Student: The target is a CheW-like domain-containing protein from Geobacteraceae: MEERLLLFTLHGKGYAFELQEVAEVMEPLESYPIPKAPPHFVGLINFHGALTALVDLRLYLGQGRQTRNQGKVLVLDTRLAGLALWVDGVQSVVPASTVLARSAGDGGLWDEVLETAQGAYRLLRVGTLLDSLEKGLAGSA

The starting nanobody, numbered sequentially, is: QLQLVESGGGLVQAGGSMRLSCAASRNIDFYIVGWHRQAPGKQRELVAKIMDDGTYYADSVKGRFTISRDNTKNTVYLQMNSLKVEDTAVYYCAARAFFGRNDYWGQGTQVTVSS

Here is the predicted structure of the unmutated complex.
């Protein structure tokens, strides 16, 4: 298998990461609070001995807070970030060759939308998301 | 763009004490902040780092140096006691968001310990 995509959902909308940017898919788990963090920083989790920030991605994208004990957690490649993303659900892992067309995204968090037989998926990049989250720590949008 | 400015360096006699300050341009609550030093002709080395209440010290400075943080002033301090000539170096403040992989560096402050 060549390049693969992890397809997931937030509030009924499709999203994707290249599979190599995701280290693990987990069930939701307890986290330790991060004092004074923006609301989308749910807490800290211990991923194989590494402290990892758990982010409510649905909340971050303005789509409402996650329902407790539902969804999935995407732990991102630890070489790229100390982040885990709480999402509504994981649909599948597919070869990139299944993408029928690519169109321009919104120029913000996703530069591409991938058209597939299962619908449209907004392609996220860990680097872009990381930069966005870090800018949010400064208190500016 | 997190900016870091070091201050407090200078000339000090061996056995003396000095406190370095690293002022951040904004909130550093979620940053790992550390002090590195580079002596002439040597590689830059980590001296101490702090995140929340967790600290780390290089073996060469344990018991003599103390790193601390005042988040109300966005400032990290390095208290250096029992200074040795071997501590002579340019000291750099560095910071990284705990979830991130990008480092921010100050321009450095010179510490010179004379015998």
């Amino acid at each position: 298998m060549e390049e693969r995509l992890l397809l997931f959902t937030l509030h009924g909308k499709g999203y994707a990461f290249e599979l190599q940017e995701v280290a693990e898919v987990m069930e939701p788990l307890e986290s330790y609070p991060i004092p004074k963090a923006p609301p989308h920083f749910v807490g800290l989790i211990n991923f194989h001995g590494a402290l990892t920030a758990l982010v409510d991605l649905r909340l971050y994208l303005g789509q409402g807070r996650q329902t407790r004990n539902q969804g999935k957690v995407l732990v991102l490649d630890t070489r790229l970030a100390g982040l885990a993303l709480w999402v509504d659900g994981v649909q599948s892992v597919v070869p990139a060759s299944t993408v029928l067309a690519r169109s321009a995204g919104d120029g913000g968090l996703w530069d591409e939308v991938l058209e597939t037989a299962q619908g449209a998926y907004r392609l996220l990049r860990v680097g872009t998301l990381l930069d966005s989250l870090e800018k949010g720590l400064a208190g500016s949008a | 763009q997190l900016q870091l400015v070091e201050s407090g360096g200078g000339l000090v006699q061996a056995g003396g004490s000095m406190r370095l300050s690293c002022a951040a341009s904004r909130n550093i609550d979620f940053y790992i902040v550390g002090w590195h030093r580079q002596a002439p002709g040597k590689q830059r080395e980590l001296v101490a780092k702090i995140m929340d209440d967790g600290t780390y010290y290089a073996d060469s400075v344990k018991g003599r140096f103390t790193i601390s943080r005042d988040n109300t002033k966005n400032t990290v301090y390095l208290q250096m006691n029992s200074l040795k000539v071997e501590d002579t170096a340019v000291y750099y403040c560095a910071a990284r968001a705990f979830f991130g992989r990008n480092d921010y560096w100050g321009q450095g402050t010179q510490v010179t310990v004379s015998s």

Tutor: All structures and binding changes here are computed, and none is confirmed by measurement.

Student: Binder Phe98 touches target Ile34, Leu44 and Ala53; Phe99 contacts target Phe41 and nearby leucines; Arg101 hydrogen-bonds to the target backbone at Thr78 and Ala81. Is p.Phe98Trp + p.Phe99Tyr + p.Arg101Lys a weaker or stronger partner?

Tutor: Much weaker, by prediction. No reliable binding arrangement emerges, so contacts cannot explain why these seemingly conservative substitutions fare badly together.

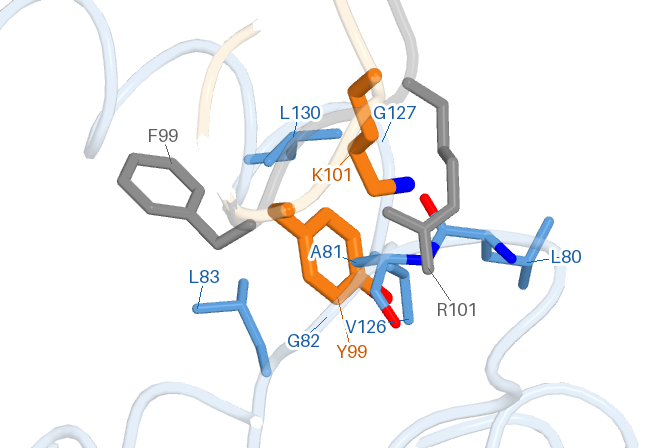
Substitutions p.Phe99Tyr + p.Arg101Lys are overlaid on the reference pose near target Ala81 and Leu130, with old side chains gray, new ones orange and target residues blue. These views use one predicted model apiece and draw its polar contacts as dashes; only those that persist from model to model count as bonds in the text.

Student: Binder Tyr104 hydrogen-bonds to target Glu134. Changing it with both phenylalanines gives p.Phe98Gln + p.Phe99Leu + p.Tyr104Phe. Is the effect on affinity positive, negative or null?

Tutor: Strongly negative, as modelled, with no dependable pose. Removing the phenylalanine rings and the tyrosine hydroxyl may cost both packing and hydrogen bonding.

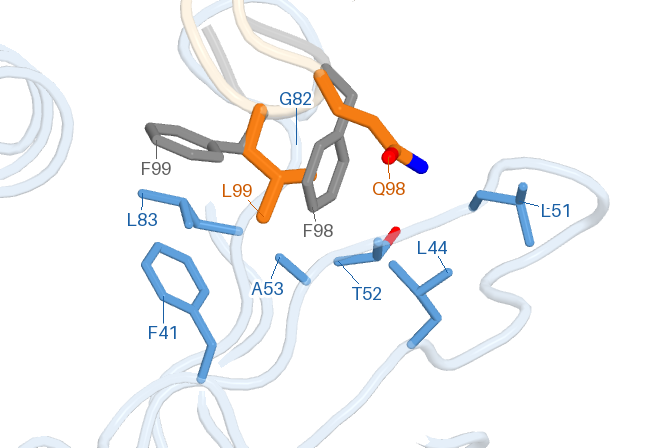
Substitutions p.Phe98Gln + p.Phe99Leu are overlaid on the reference pose near target Phe41 and Leu44.

Student: Binder Phe30 rests against target Ile34, Lys36, Ala37, Pro38 and Leu137. Is binding enhanced by p.Phe30Leu + p.Phe98Ile + p.Phe99Asn?

Tutor: No, predicted binding is greatly diminished. The binder's placement is uncertain, though polar asparagine seems ill suited to the leucine-rich surroundings of position 99.

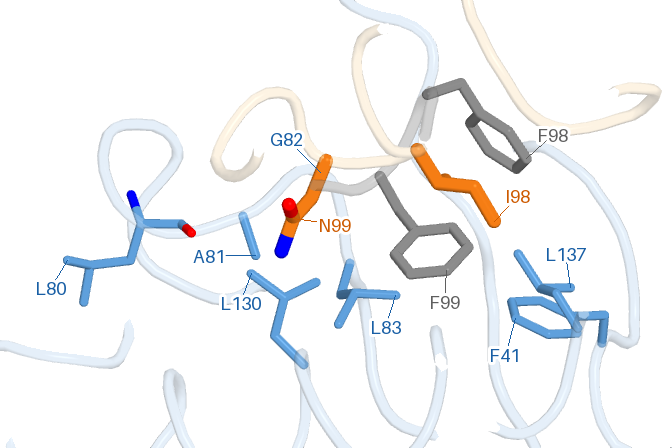
Substitutions p.Phe98Ile + p.Phe99Asn are overlaid on the reference pose near target Phe41 and Leu130.

Student: In the binder's CDR3 loop, Gly100 only grazes target Leu130, while Arg101 lies against target Leu80 and Ala81. What is the expected affinity change for p.Gly100Ile + p.Arg101Met?

Tutor: A large increase, and this design becomes the reference. Ile100 meets target Leu130 and Glu134. Met101 lies along target Arg79, Leu80 and Ala81, with a hydrogen bond between its backbone and Leu80's. The added nonpolar packing probably outweighs the contacts lost by binder Arg26, Ala97 and Phe98, though neither substitution is isolated.

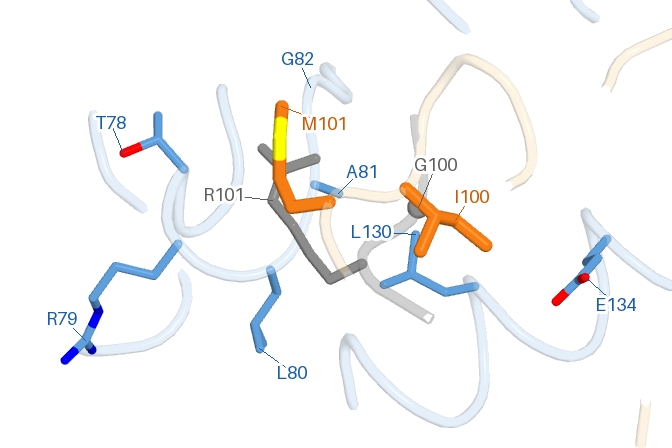
Substitutions p.Gly100Ile + p.Arg101Met appear with target Arg79, Leu80, Leu130 and Glu134.

Student: In CDR1, Phe30 now touches target Lys36, Ala37 and Leu137, and Tyr31 hydrogen-bonds to target Glu134. Does p.Phe30Trp + p.Tyr31His make a weaker or stronger partner?

Tutor: Far weaker, the prediction suggests. Trp30 additionally reaches target Ile34 and Pro35, while His31 keeps the hydrogen bond but loses its packing against Glu134. Touching more residues need not mean fitting better.

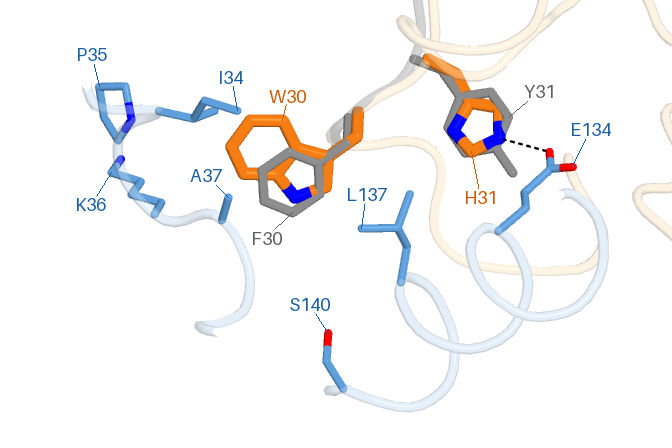
Substitutions p.Phe30Trp + p.Tyr31His appear with target Ile34, Pro35 and Glu134.

Student: Binder Phe99 sits among target Phe41, Leu130, Leu133 and Leu137, and Met101 covers the target's Leu80 loop. Is the effect of p.Phe99Tyr + p.Met101Arg positive, negative or null?

Tutor: Negative for computed affinity. Tyr99 hydrogen-bonds to target Glu134's backbone but leaves Leu133, and binder Ile100 loses Glu134. Arg101 bonds to target Thr78's backbone but loses Ala81. The new bonds may not repay the disturbed packing.

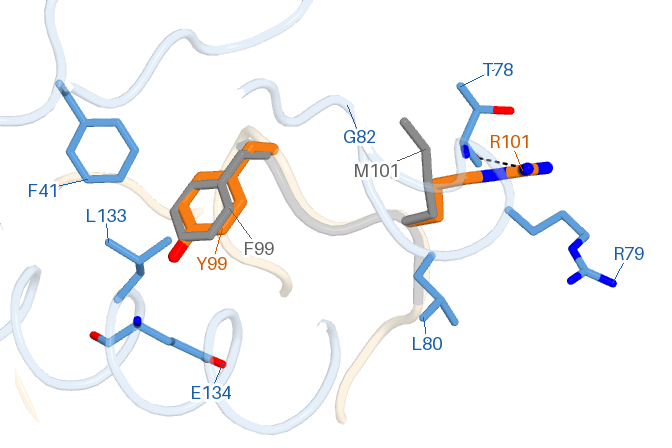
Substitutions p.Phe99Tyr + p.Met101Arg appear with target Thr78, Leu133 and Glu134.

Student: Binder Gly54, in CDR2, and Asn102 make no lasting target contact, unlike Met101. Does p.Gly54Ser + p.Met101Arg + p.Asn102Asp enhance binding?

Tutor: No, predicted binding is essentially unaltered, so the reference stays. Ser54 and Asp102 remain unengaged, and Arg101 still touches target Arg79 and Leu80. Arginine seems tolerable, which casts suspicion on Tyr99 in the previous design.

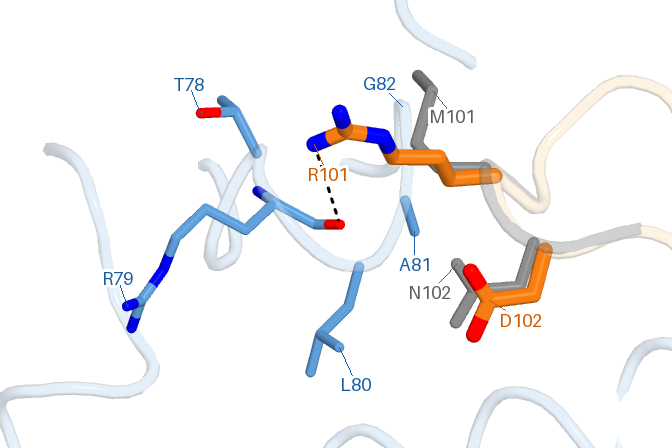
Substitutions p.Met101Arg + p.Asn102Asp appear with target Arg79 and Leu80.

Student: Binder Asp29 just brushes target Ala141, while Asn102 and Asp103 have no steady target partners. What affinity change is expected for p.Asp29Glu + p.Asn102Ala + p.Asp103Pro?

Tutor: An increase, and all three substitutions enter the reference. Glu29 only skims target Lys36, and the others remain unengaged, so contacts do not explain the gain. Proline might stiffen CDR3, but that is conjecture.

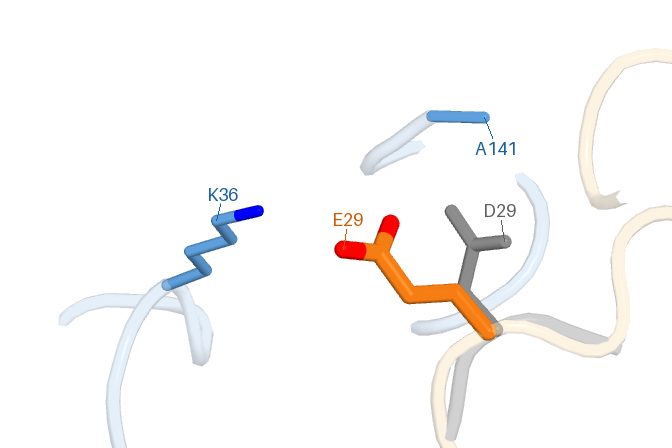
Substitution p.Asp29Glu appears with target Lys36 and Ala141.

Student: Binder Phe30 and Phe99 both touch target Leu137, and Met101 holds the target's Leu80 loop. Is p.Phe30Ser + p.Phe99Gln + p.Met101Trp a weaker or stronger partner?

Tutor: Much weaker, as computed, with no trustworthy pose. Trading aromatic rings for polar groups plausibly strips away hydrophobic packing; tryptophan's share is unknown.

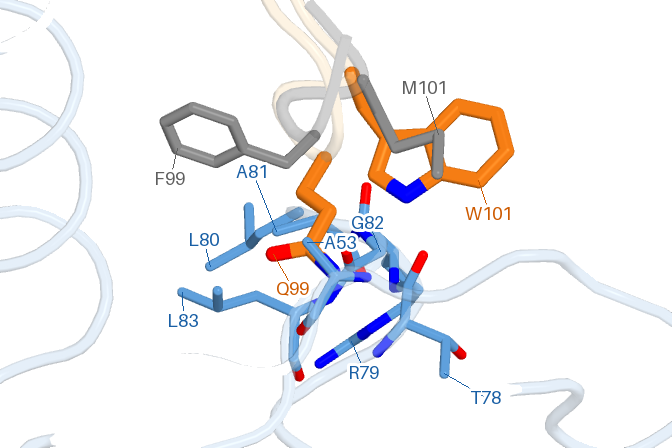
Substitutions p.Phe99Gln + p.Met101Trp are overlaid on the reference pose near target Leu80 and Gly82.

Student: Binder Asp52 has no stable target contact, while Met101 spans target Arg79 to Ala81. Is the effect of p.Asp52Gly + p.Met101Arg positive, negative or null?

Tutor: Null, by prediction, and neither is kept. Gly52 stays unengaged. Arg101 touches target Leu80 and Ala81, retains the backbone bond to Leu80 and adds a bond to Thr78's backbone. Its long aliphatic stem may stand in for methionine.

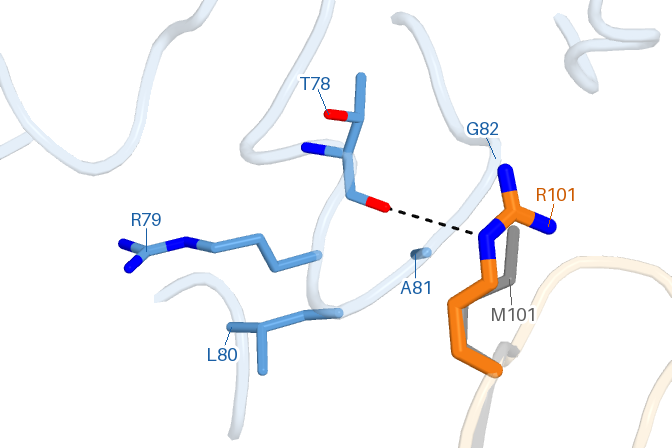
Substitution p.Met101Arg appears with target Thr78, Leu80 and Ala81.

Student: Binder Phe98 now meets target Ile34, Phe41 and Ala53, while Phe99 and Ile100 share target Leu130. Is binding enhanced by p.Phe98His + p.Phe99Trp + p.Ile100Asn?

Tutor: No, modelled binding is sharply diminished, and no clear complex emerges. Added polarity at 98 and 100, or bulk at 99, could spoil this hydrophobic stretch.

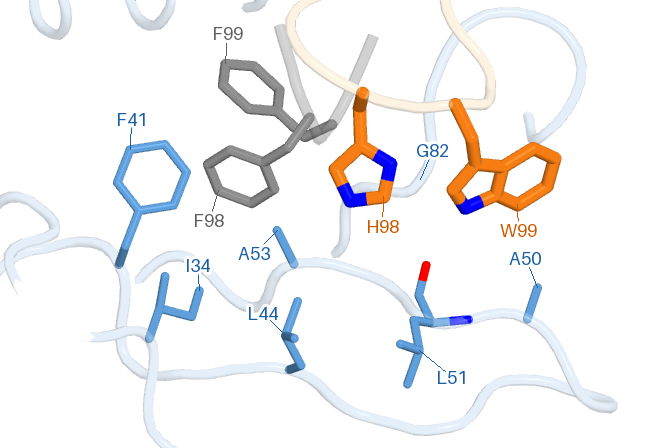
Substitutions p.Phe98His + p.Phe99Trp are overlaid on the reference pose near target Ile34, Phe41 and Ala53.

Student: Binder Phe30 lies by target Lys36, Ile100 by target Leu130 and Glu134, and Met101 by target Leu80. What is the expected affinity change for p.Phe30Tyr + p.Ile100Ser + p.Met101Arg?

Tutor: A large decrease. Tyr30 hydrogen-bonds to target Lys36's backbone and reaches Pro38 and Ser140, but Ser100 makes no steady contact. Since Arg101 seems tolerated elsewhere, losing isoleucine's packing is a plausible cause, although Tyr30 may contribute.

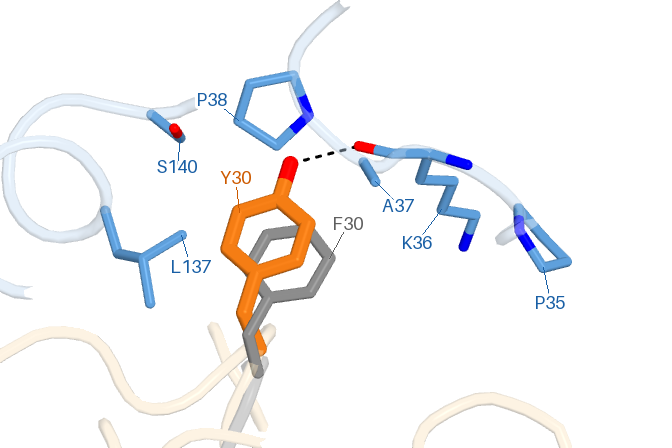
Substitution p.Phe30Tyr appears with target Lys36, Pro38 and Ser140.

Student: Binder Ala97 lightly touches target Glu134 and Leu137, while Phe98 and Phe99 share target Phe41. Does p.Ala97Tyr + p.Phe98Ile + p.Phe99Met give a weaker or stronger partner?

Tutor: Far weaker, according to the prediction, with no convincing placement. Hydrophobicity alone may not replace the rings' shape, or Tyr97 may crowd the interface.

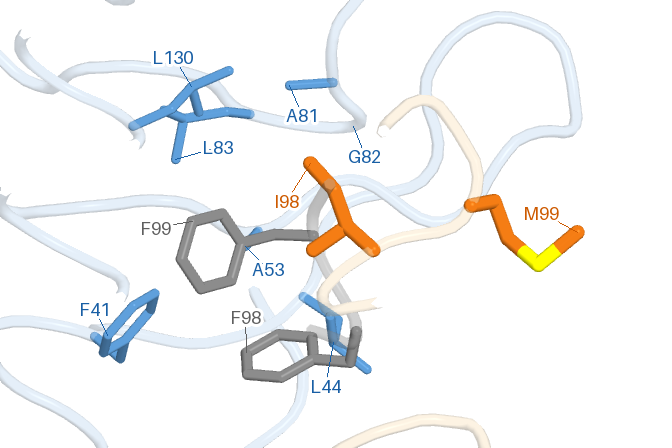
Substitutions p.Phe98Ile + p.Phe99Met are overlaid on the reference pose near target Phe41 and Ala53.

Student: Binder Tyr31 leans on and bonds to target Glu134. Changing it with those same phenylalanines gives p.Tyr31Arg + p.Phe98Tyr + p.Phe99Tyr. Is the effect positive, negative or null?

Tutor: Strongly negative for predicted affinity, and the pose is unresolved. Burying hydroxyls against nonpolar residues may be costly, as may losing Tyr31's ring.

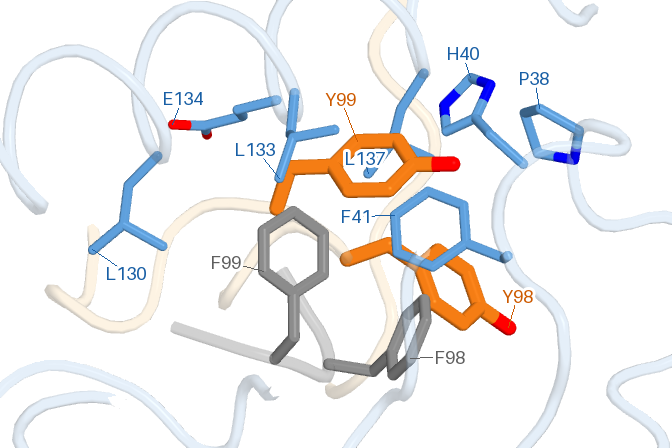
Substitutions p.Phe98Tyr + p.Phe99Tyr are overlaid on the reference pose near target Phe41 and Leu133.

Student: With binder Tyr31 on target Glu134 and Met101 on the target's Leu80 loop, is binding enhanced by p.Tyr31His + p.Met101Val?

Tutor: No, computed binding is diminished. Val101 keeps methionine's partners, while His31 again hydrogen-bonds to Glu134 without packing against it. That recurring loss may matter, though valine's shorter reach could too.

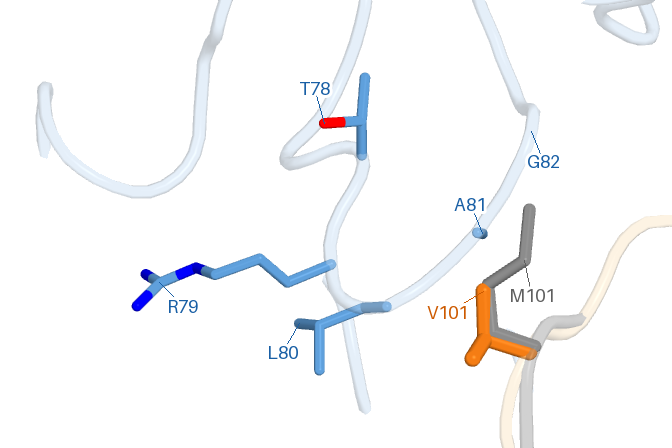
Substitution p.Met101Val appears with target Arg79, Leu80 and Ala81.

Student: Which design is best overall?

Tutor: The one carrying p.Asp29Glu + p.Gly100Ile + p.Arg101Met + p.Asn102Ala + p.Asp103Pro, predicted to bind far better than the start, with a confidently modelled interface: QLQLVESGGGLVQAGGSMRLSCAASRNIEFYIVGWHRQAPGKQRELVAKIMDDGTYYADSVKGRFTISRDNTKNTVYLQMNSLKVEDTAVYYCAARAFFIMAPYWGQGTQVTVSS

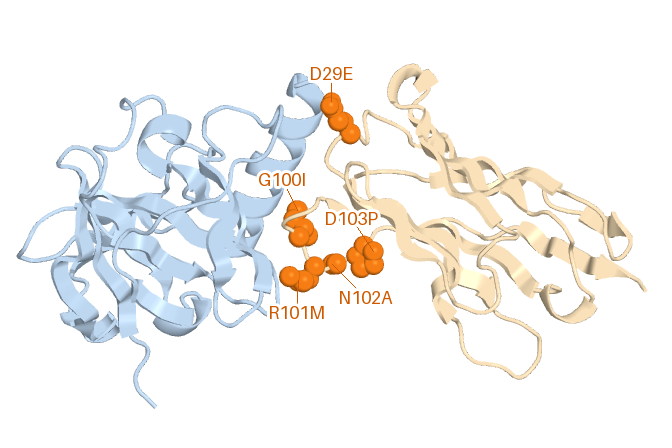
The final complex shows the target in pale blue and the binder in pale orange, with substituted side chains as orange spheres.

Student: What does this target want from a binder?

Tutor: The predictions favor a hydrophobic CDR3 stretch. Phe98 covers target Ile34, Phe41 and Ala53; Phe99 sits against the leucines of the target's helix, its backbone bonded to target Gly82; and Ile100 meets target Leu130 and Glu134. Position 101 suits a long side chain along the target's Leu80 loop, methionine or apparently arginine.

Around that core, they favor binder Phe30 against target Lys36, Ala37 and Leu137. Target Glu134 takes hydrogen bonds from binder Tyr31 and Tyr104 and a salt bridge from Arg26. Binder Glu29, Ala102 and Pro103 help as a group, for unclear reasons.

They disfavor designs that replace the three phenylalanines or Tyr31, even with similar rings, or make position 100 polar. Because those substitutions always come in combinations, each individual preference remains an inference.